Student: How does a nanobody grip a mostly helical surface where greasy side chains lie among charged and polar ones? The target is a phage baseplate protein from Vibrionaceae.

Target: MIAIDPESGRTVTGEAALLCRFKKILTTVPTSRAKRREVGNRALSLLGKRQTPTTAMIVQNLTLEALSLPVNGLTEFTATRCQANPTKTGFEVAVYGIWQGRTLTLTGAL

Starting nanobody: DVQLVESGGGLVQPGGSLRLSCAASESISGIFGLAWYRQGPGEQRELVAVINSLGSTYYADSVKGRFTISRDNAKNMVYLLMSNLRPEDTAVYYCNRLDRGPWGQGTQVTVSS

The predicted pose of the binder on its target:
């Protein structure tokens, strides 16, 4: 797996590349274009709403949904659980799962 | 879009039980999150329960321990088993994809002596 780290501009591989792709999808707003209809994370629509436990639960499930969609390119990571904690501007998410037979946690901010 | 049709509502006494059903017009196996909502008289629609395709469930505090959501992907059905019903559970109940419209007609549940 290969990605470009947006902060350094360097090509990264392995777990670092997985994390870069996760962070990109996590913050990608879905569009209505036919080619890209399900690309991204629907949880971004919740950032302007009250940060209640119910909203956090919806964010968790929509993030897991995004990871389950083949068009987002992350289905090799088998997500099992997501935790979303409120921040001033959105949520800090942690997704727990298995990648290439190893337990791994992907973290990012919405 | 997937059409979701609710049924199974009715009049029940406090402490009673009721099972709601939600029939989908298309396969639900590709739908990650499915949910039940309810709207009481003069109230906003509220989320009651969620089930995702990993089998994880979530419940509003007001129904925890009394309601059970389930899904049957082979039959394209979502269920809500409601136990120990209370007058405050009176509402129109809706089934839908998590955080997505449009809404169906719903099914009325009335808990009254």
């Amino acid at each position: 797996m290969i990605a470009i780290d947006p902060e350094s501009g360097r090509t990264v591989t392995g777990e670092a590349a997985l994390l870069c792709r996760f962070k990109k999808i996590l913050t990608t707003v879905p569009t209505s274009r036919a080619k890209r209809r399900e690309v991204g994370n629907r949880a971004l629509s919740l950032l302007g709403k009250r940060q209640t436990p119910t909203t956090a639960m919806i964010v968790q499930n929509l993030t897991l949904e995004a990871l389950s969609l083949p068009v987002n390119g992350l289905t090799e990571f088998t997500a099992t659980r997501c935790q979303a904690n409120p921040t001033k501007t959105g949520f800090e998410v942690a997704v727990y799962g298995i990648w290439q037979g190893r337990t791994l946690t992907l973290t990012g901010a919405l | 879009d997937v059409q979701l049709v609710e049924s199974g509502g009715g009049l029940v006494q406090p402490g009673g039980s009721l099972r709601l059903s939600c029939a989908a017009s298309e396969s639900i196996s590709g739908i990650f999150g499915l949910a039940w909502y309810r709207q009481g008289p003069g109230e906003q629609r509220e989320l009651v329960a969620v089930i995702n395709s990993l089998g994880s469930t979530y419940y509003a505090d007001s129904v925890k321990g009394r309601f059970t959501i389930s899904r049957d992907n082979a039959k394209n059905m979502v269920y809500l088993l409601m136990s120990n019903l209370r007058p405050e559970d009176t509402a129109v109940y809706y089934c839908n994809r998590l955080d997505r419209g449009p809404w169906g007609q719903g099914t009325q549940v009335t808990v009254s002596s």

Tutor: It has to cover the greasy parts while giving polar groups a partner or access to water. All structures and binding effects here are computed, and only experiments could confirm them. Numbering runs sequentially along each chain, rather than by an antibody scheme.

Student: The first round swaps F32K and Y58D into the binder. F32, in CDR1, packs against the target's L64 and E65, and Y58, in CDR2, against its M57.

Tutor: Predicted binding is far weaker, with no reliable pose. Replacing rings with charges probably suits those greasy contacts poorly, though either swap could be responsible.

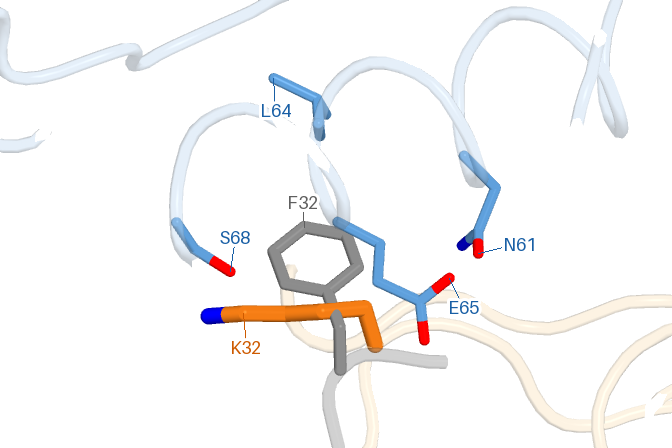
F32K near target N61, L64, E65 and S68, with the old side chain gray, the new one orange and target residues blue. Dashes in these pictures mark polar contacts in a single prediction; some don't hold up in repeat predictions, and the text doesn't count them.

Student: What about L98I with D99T in CDR3? Both original residues make backbone hydrogen bonds to target R42; L98 also touches the target's N61, and D99 its I58.

Tutor: The pair is predicted to diminish binding sharply, leaving the placement uncertain. Both newcomers branch close to the backbone, which may distort the loop, and a negative charge near R42 disappears.

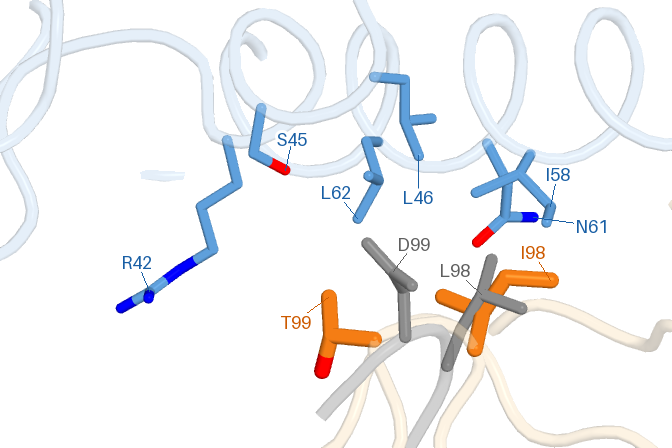
L98I and D99T near target R42, I58, N61 and L62.

Student: Binder L54, in CDR2, rests on the target's strand residue T80. What does L54V do?

Tutor: The design is much less likely to bind, by the model. Valine only grazes target A79, perhaps being too short to reach as leucine does. New contacts elsewhere, including binder S56 bonding to the target's T80 backbone, don't compensate.

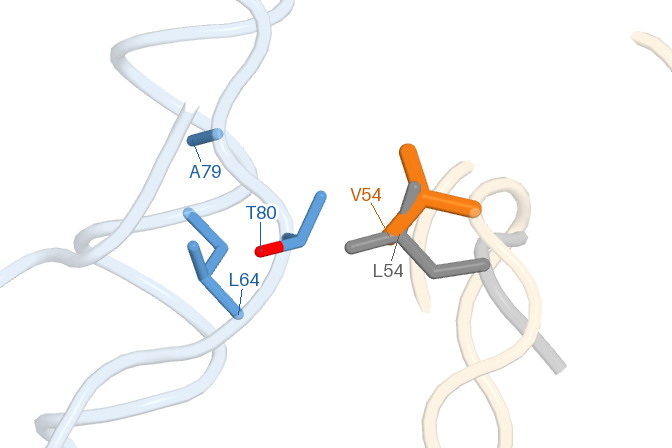
L54V beside target L64, A79 and T80.

Student: And L98W, at the binder leucine touching target R42 and N61?

Tutor: Predicted binding falls steeply, and no convincing pose emerges. Tryptophan may be too bulky for that space.

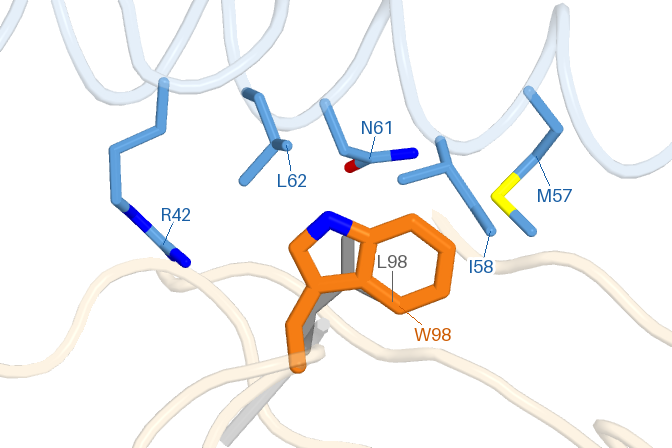
L98W, laid onto the earlier pose, near target R42, M57, I58, N61 and L62.

Student: Next is F32S, replacing the binder's ring against target L64 and E65.

Tutor: This is predicted to diminish binding greatly, with no dependable placement. A small polar serine presumably cannot cover what the ring covers.

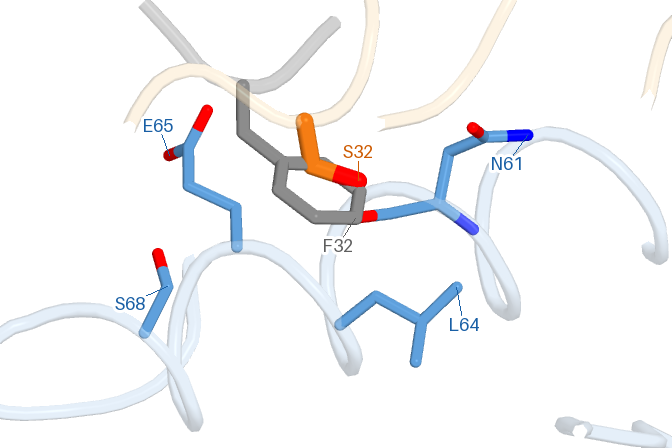
F32S near target N61, L64, E65 and S68.

Student: How does F32L fare against that same L64 and E65 patch?

Tutor: Predicted binding is again far weaker, and the pose is unresolved. Leucine is greasy too, so phenylalanine's size or flat shape seems to matter.

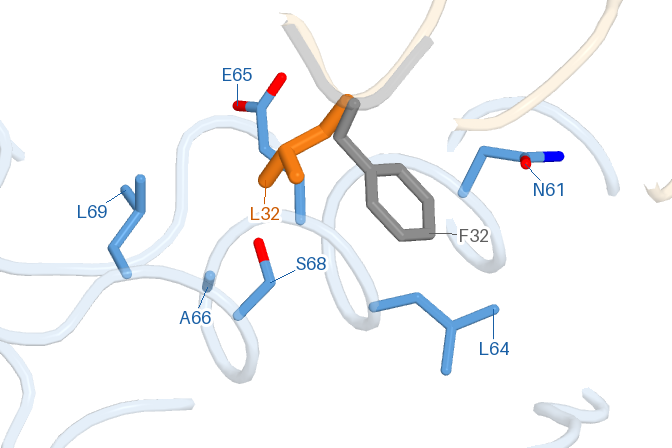
F32L, laid onto the earlier pose, near target L64, E65 and L69.

Student: Now L54Y with L98F, where the binder's leucines touch target T80 and target R42 and N61, respectively.

Tutor: By the model, binding becomes much less likely, without a trustworthy pose. Crowding at 98 would fit the tryptophan result, but the tyrosine could also contribute.

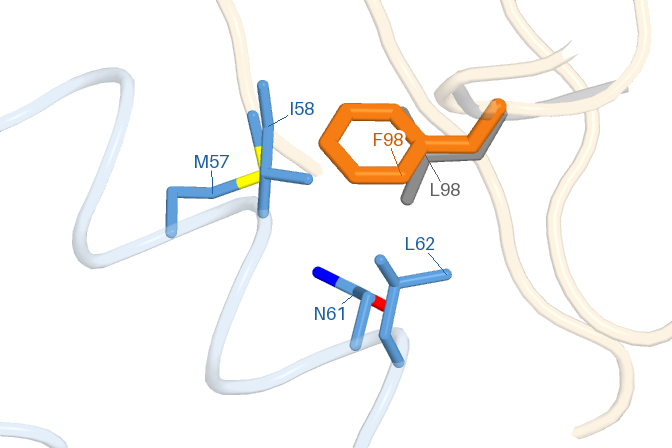
L98F, laid onto the earlier pose, near target M57, I58, N61 and L62.

Student: Binder N52, in CDR2, hydrogen-bonds to target N61. What happens with N52G?

Tutor: Predicted binding is essentially unchanged, so the starting nanobody remains the best design so far. Glycine hardly contacts N61 and the binder shifts: its F32 trades target L64 for L69, and its R97 replaces D99 in a backbone bond to target R42. That rearrangement may offset the lost bond.

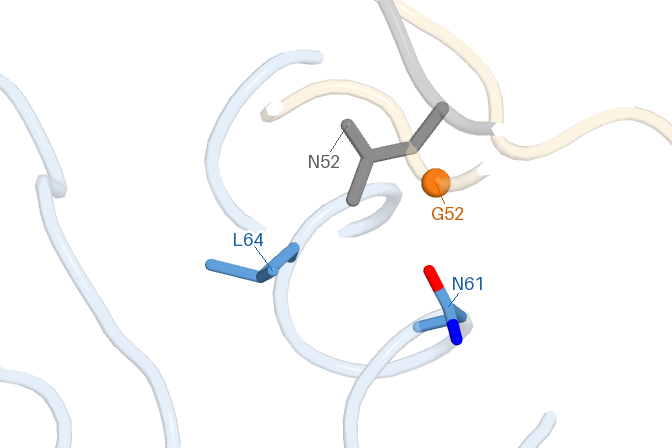
N52G beside target N61 and L64.

Student: And N52Q, lengthening the amide that bonds to target N61?

Tutor: That swap is predicted to diminish binding severely, and no clear pose forms. Since glycine is tolerated, the extra length probably matters more than any lost bond.

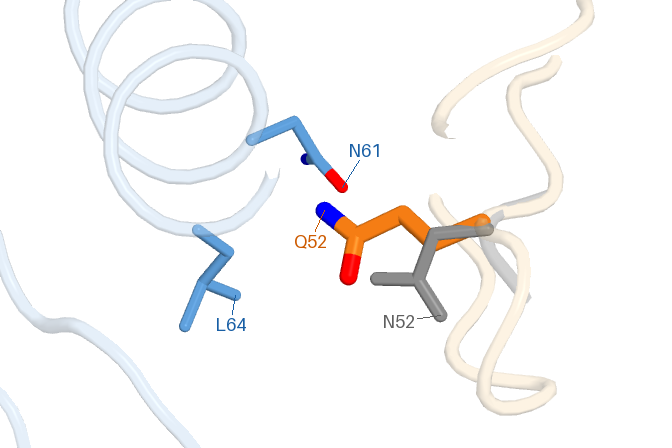
N52Q, laid onto the earlier pose, beside target N61 and L64.

Student: This round combines L54V with R100A. Binder L54 touches target T80, while R100, in CDR3, lies against target R42, positive beside positive.

Tutor: Predicted binding is stronger, and this becomes the best design so far. V54 only brushes target A79 and T80, and A100 scarcely touches R42. Because L54V alone fares badly, relief of repulsion by R100A is the likely source, although binder R97 now sits near R42 and R100A is never tried alone.

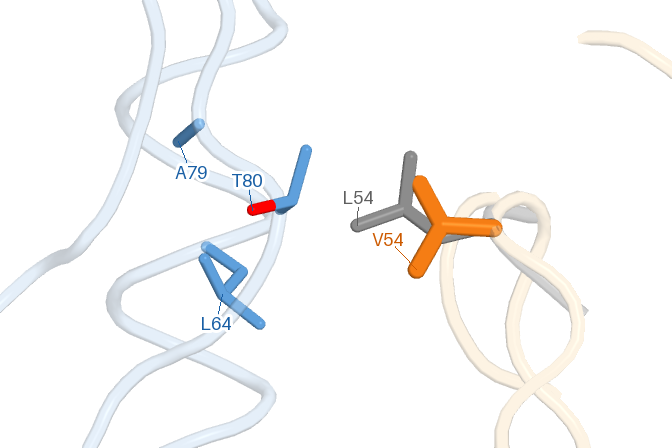
L54V beside target L64, A79 and T80.

Student: Building on that, what about G33A? This CDR1 glycine has no consistent contact with the target.

Tutor: It is predicted to boost binding, so it carries forward too. Alanine packs against target N61. Its methyl group probably fills a small gap, and may also steady the loop.

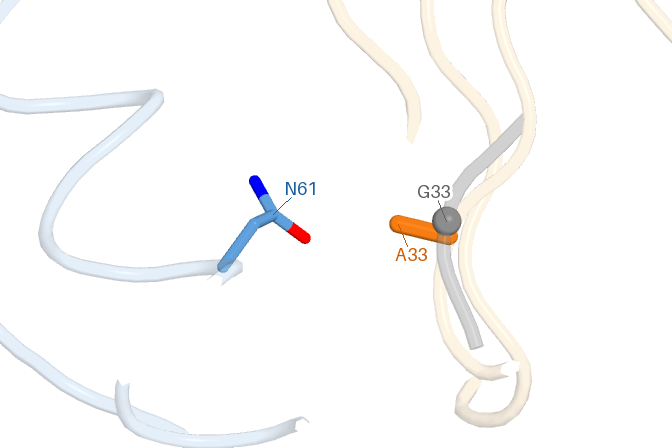
G33A beside target N61.

Student: Then F32I with Y58W. Binder F32 now touches target N61, L64 and E65, while Y58 lies on target M57 and hydrogen-bonds to target T54.

Tutor: This version is far less likely to bind, by the model, and has no settled pose. Losing the ring at 32 would fit earlier rounds, but this pair can't tell us what tryptophan does.

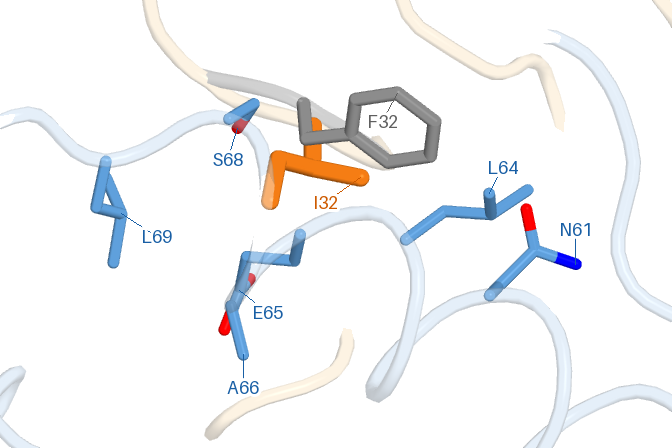
F32I, laid onto the earlier pose, near target N61, L64, E65 and L69.

Student: What of A33M with R97G? Binder A33 touches target N61, and R97, in CDR3, forms a salt bridge with target E65 while lying near R42.

Tutor: Predicted binding is much weaker, with no credible placement. Methionine may overfill alanine's space, and glycine gives up the salt bridge; either could explain it.

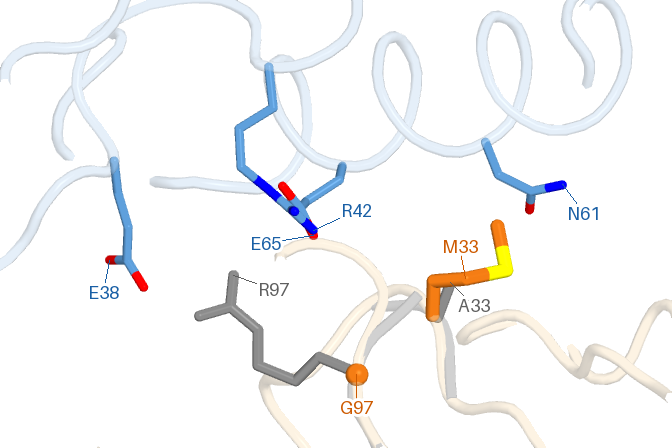
A33M and R97G, laid onto the earlier pose, near target E38, R42, N61 and E65.

Student: Next come F32Y and Y58N. The binder's F32 meets target N61, L64 and E65, and its Y58 meets target T54 and M57.

Tutor: Together they are predicted to diminish binding greatly. The nanobody docks differently, with Y32 against target R42 and E65, and N58 touching target M57 and hydrogen-bonding to N61. New hydrogen bonds apparently don't make up for the original fit.

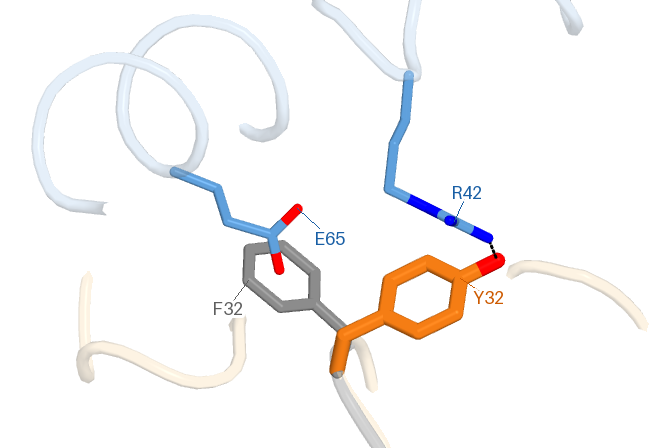
F32Y near target R42 and E65, with the old binder laid onto the new pose.

Student: And I31F with Y58W? Binder I31, in CDR1, makes no lasting contact, while Y58 touches target M57 and bonds to T54.

Tutor: By the model, binding is more likely, making this the best design so far. F31 reaches target S68, L69 and P70, and W58 stays on M57 without the T54 bond. Binder F32 moves off target N61 and L64 onto L69, and A33 gains a backbone bond to target E65. Covering more greasy surface plausibly helps, but neither swap is isolated.

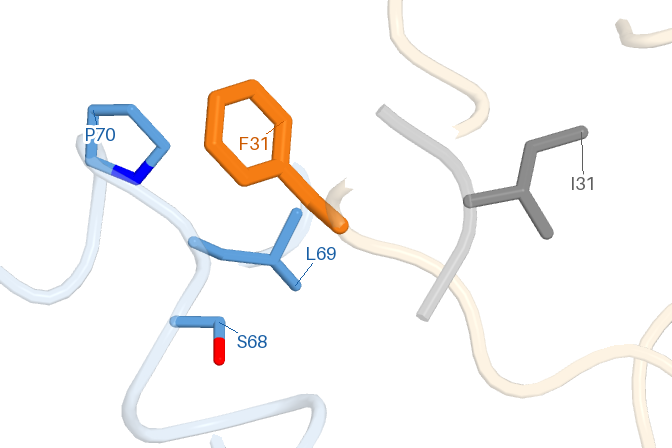
I31F beside target S68, L69 and P70.

Student: What does W58M do to the binder's contact with target M57?

Tutor: Predicted binding weakens a great deal. Methionine still touches M57, but the pose shifts: binder framework residue L47 meets target T54, M57 and I58, while F31 loses its patch. The broad ring may hold the binder at the angle F31 needs.

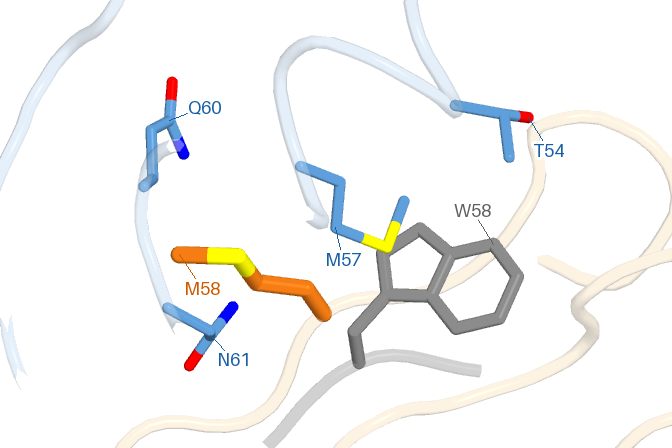
W58M near target T54, M57, Q60 and N61.

Student: Now N52A with W58I. Binder N52 packs against and bonds to target N61, and W58 covers target M57.

Tutor: The model makes binding much less likely and finds no firm pose. Losing the ring at 58 would echo the methionine result, though N52A may share responsibility.

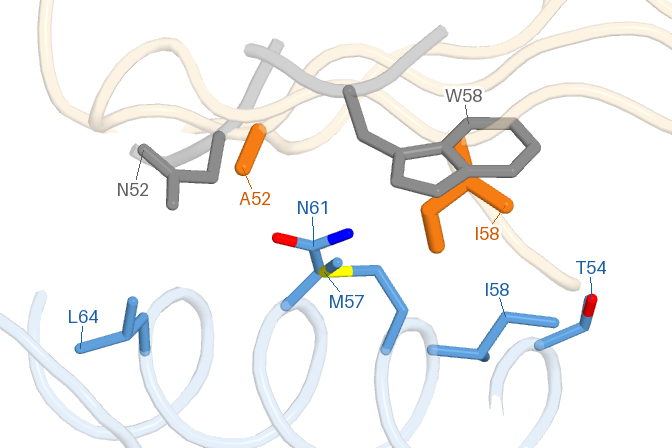
W58I and N52A, laid onto the earlier pose, near target T54, M57, I58, N61 and L64.

Student: Which design comes out best overall?

Tutor: The one carrying I31F, G33A, L54V, Y58W and R100A. Its predicted binding is far stronger than the starting nanobody's, and its interface is modelled with confidence.

Final nanobody: DVQLVESGGGLVQPGGSLRLSCAASESISGFFALAWYRQGPGEQRELVAVINSVGSTWYADSVKGRFTISRDNAKNMVYLLMSNLRPEDTAVYYCNRLDAGPWGQGTQVTVSS

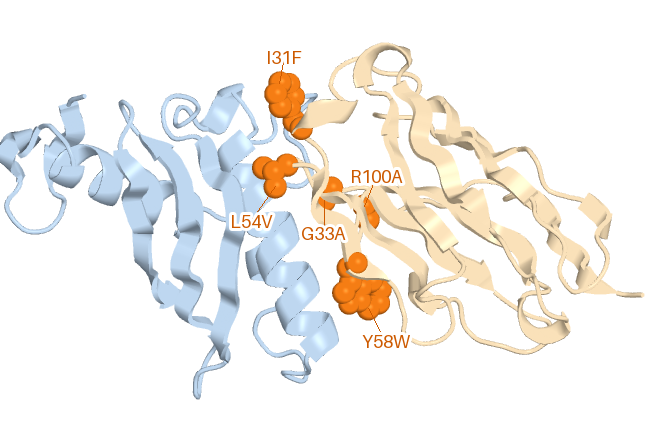
The whole final complex, with the target pale blue, the binder pale orange and side chains that differ from the start as orange spheres.

Student: So what does this target want from a binder?

Tutor: The predictions favor aromatic rings on its greasy patches: binder F31 on target S68, L69 and P70, F32 on E65 and L69, and W58 on M57, alongside V50. Near target N61 they favor compact residues, with alanine at binder 33 and nothing longer than asparagine at 52.

Polar contacts complete the modelled interface. Binder S53 bonds to target S68 and the L64 backbone, and R97 forms salt bridges with target E38 and E65. Binder L98 and D99 make backbone bonds to target R42 and pack against I58.

The predictions disfavor losing the ring at binder 32 or 58, adding bulk at 98, and shortening 54 on its own. They probably also disfavor a positive charge at 100, which faces target R42.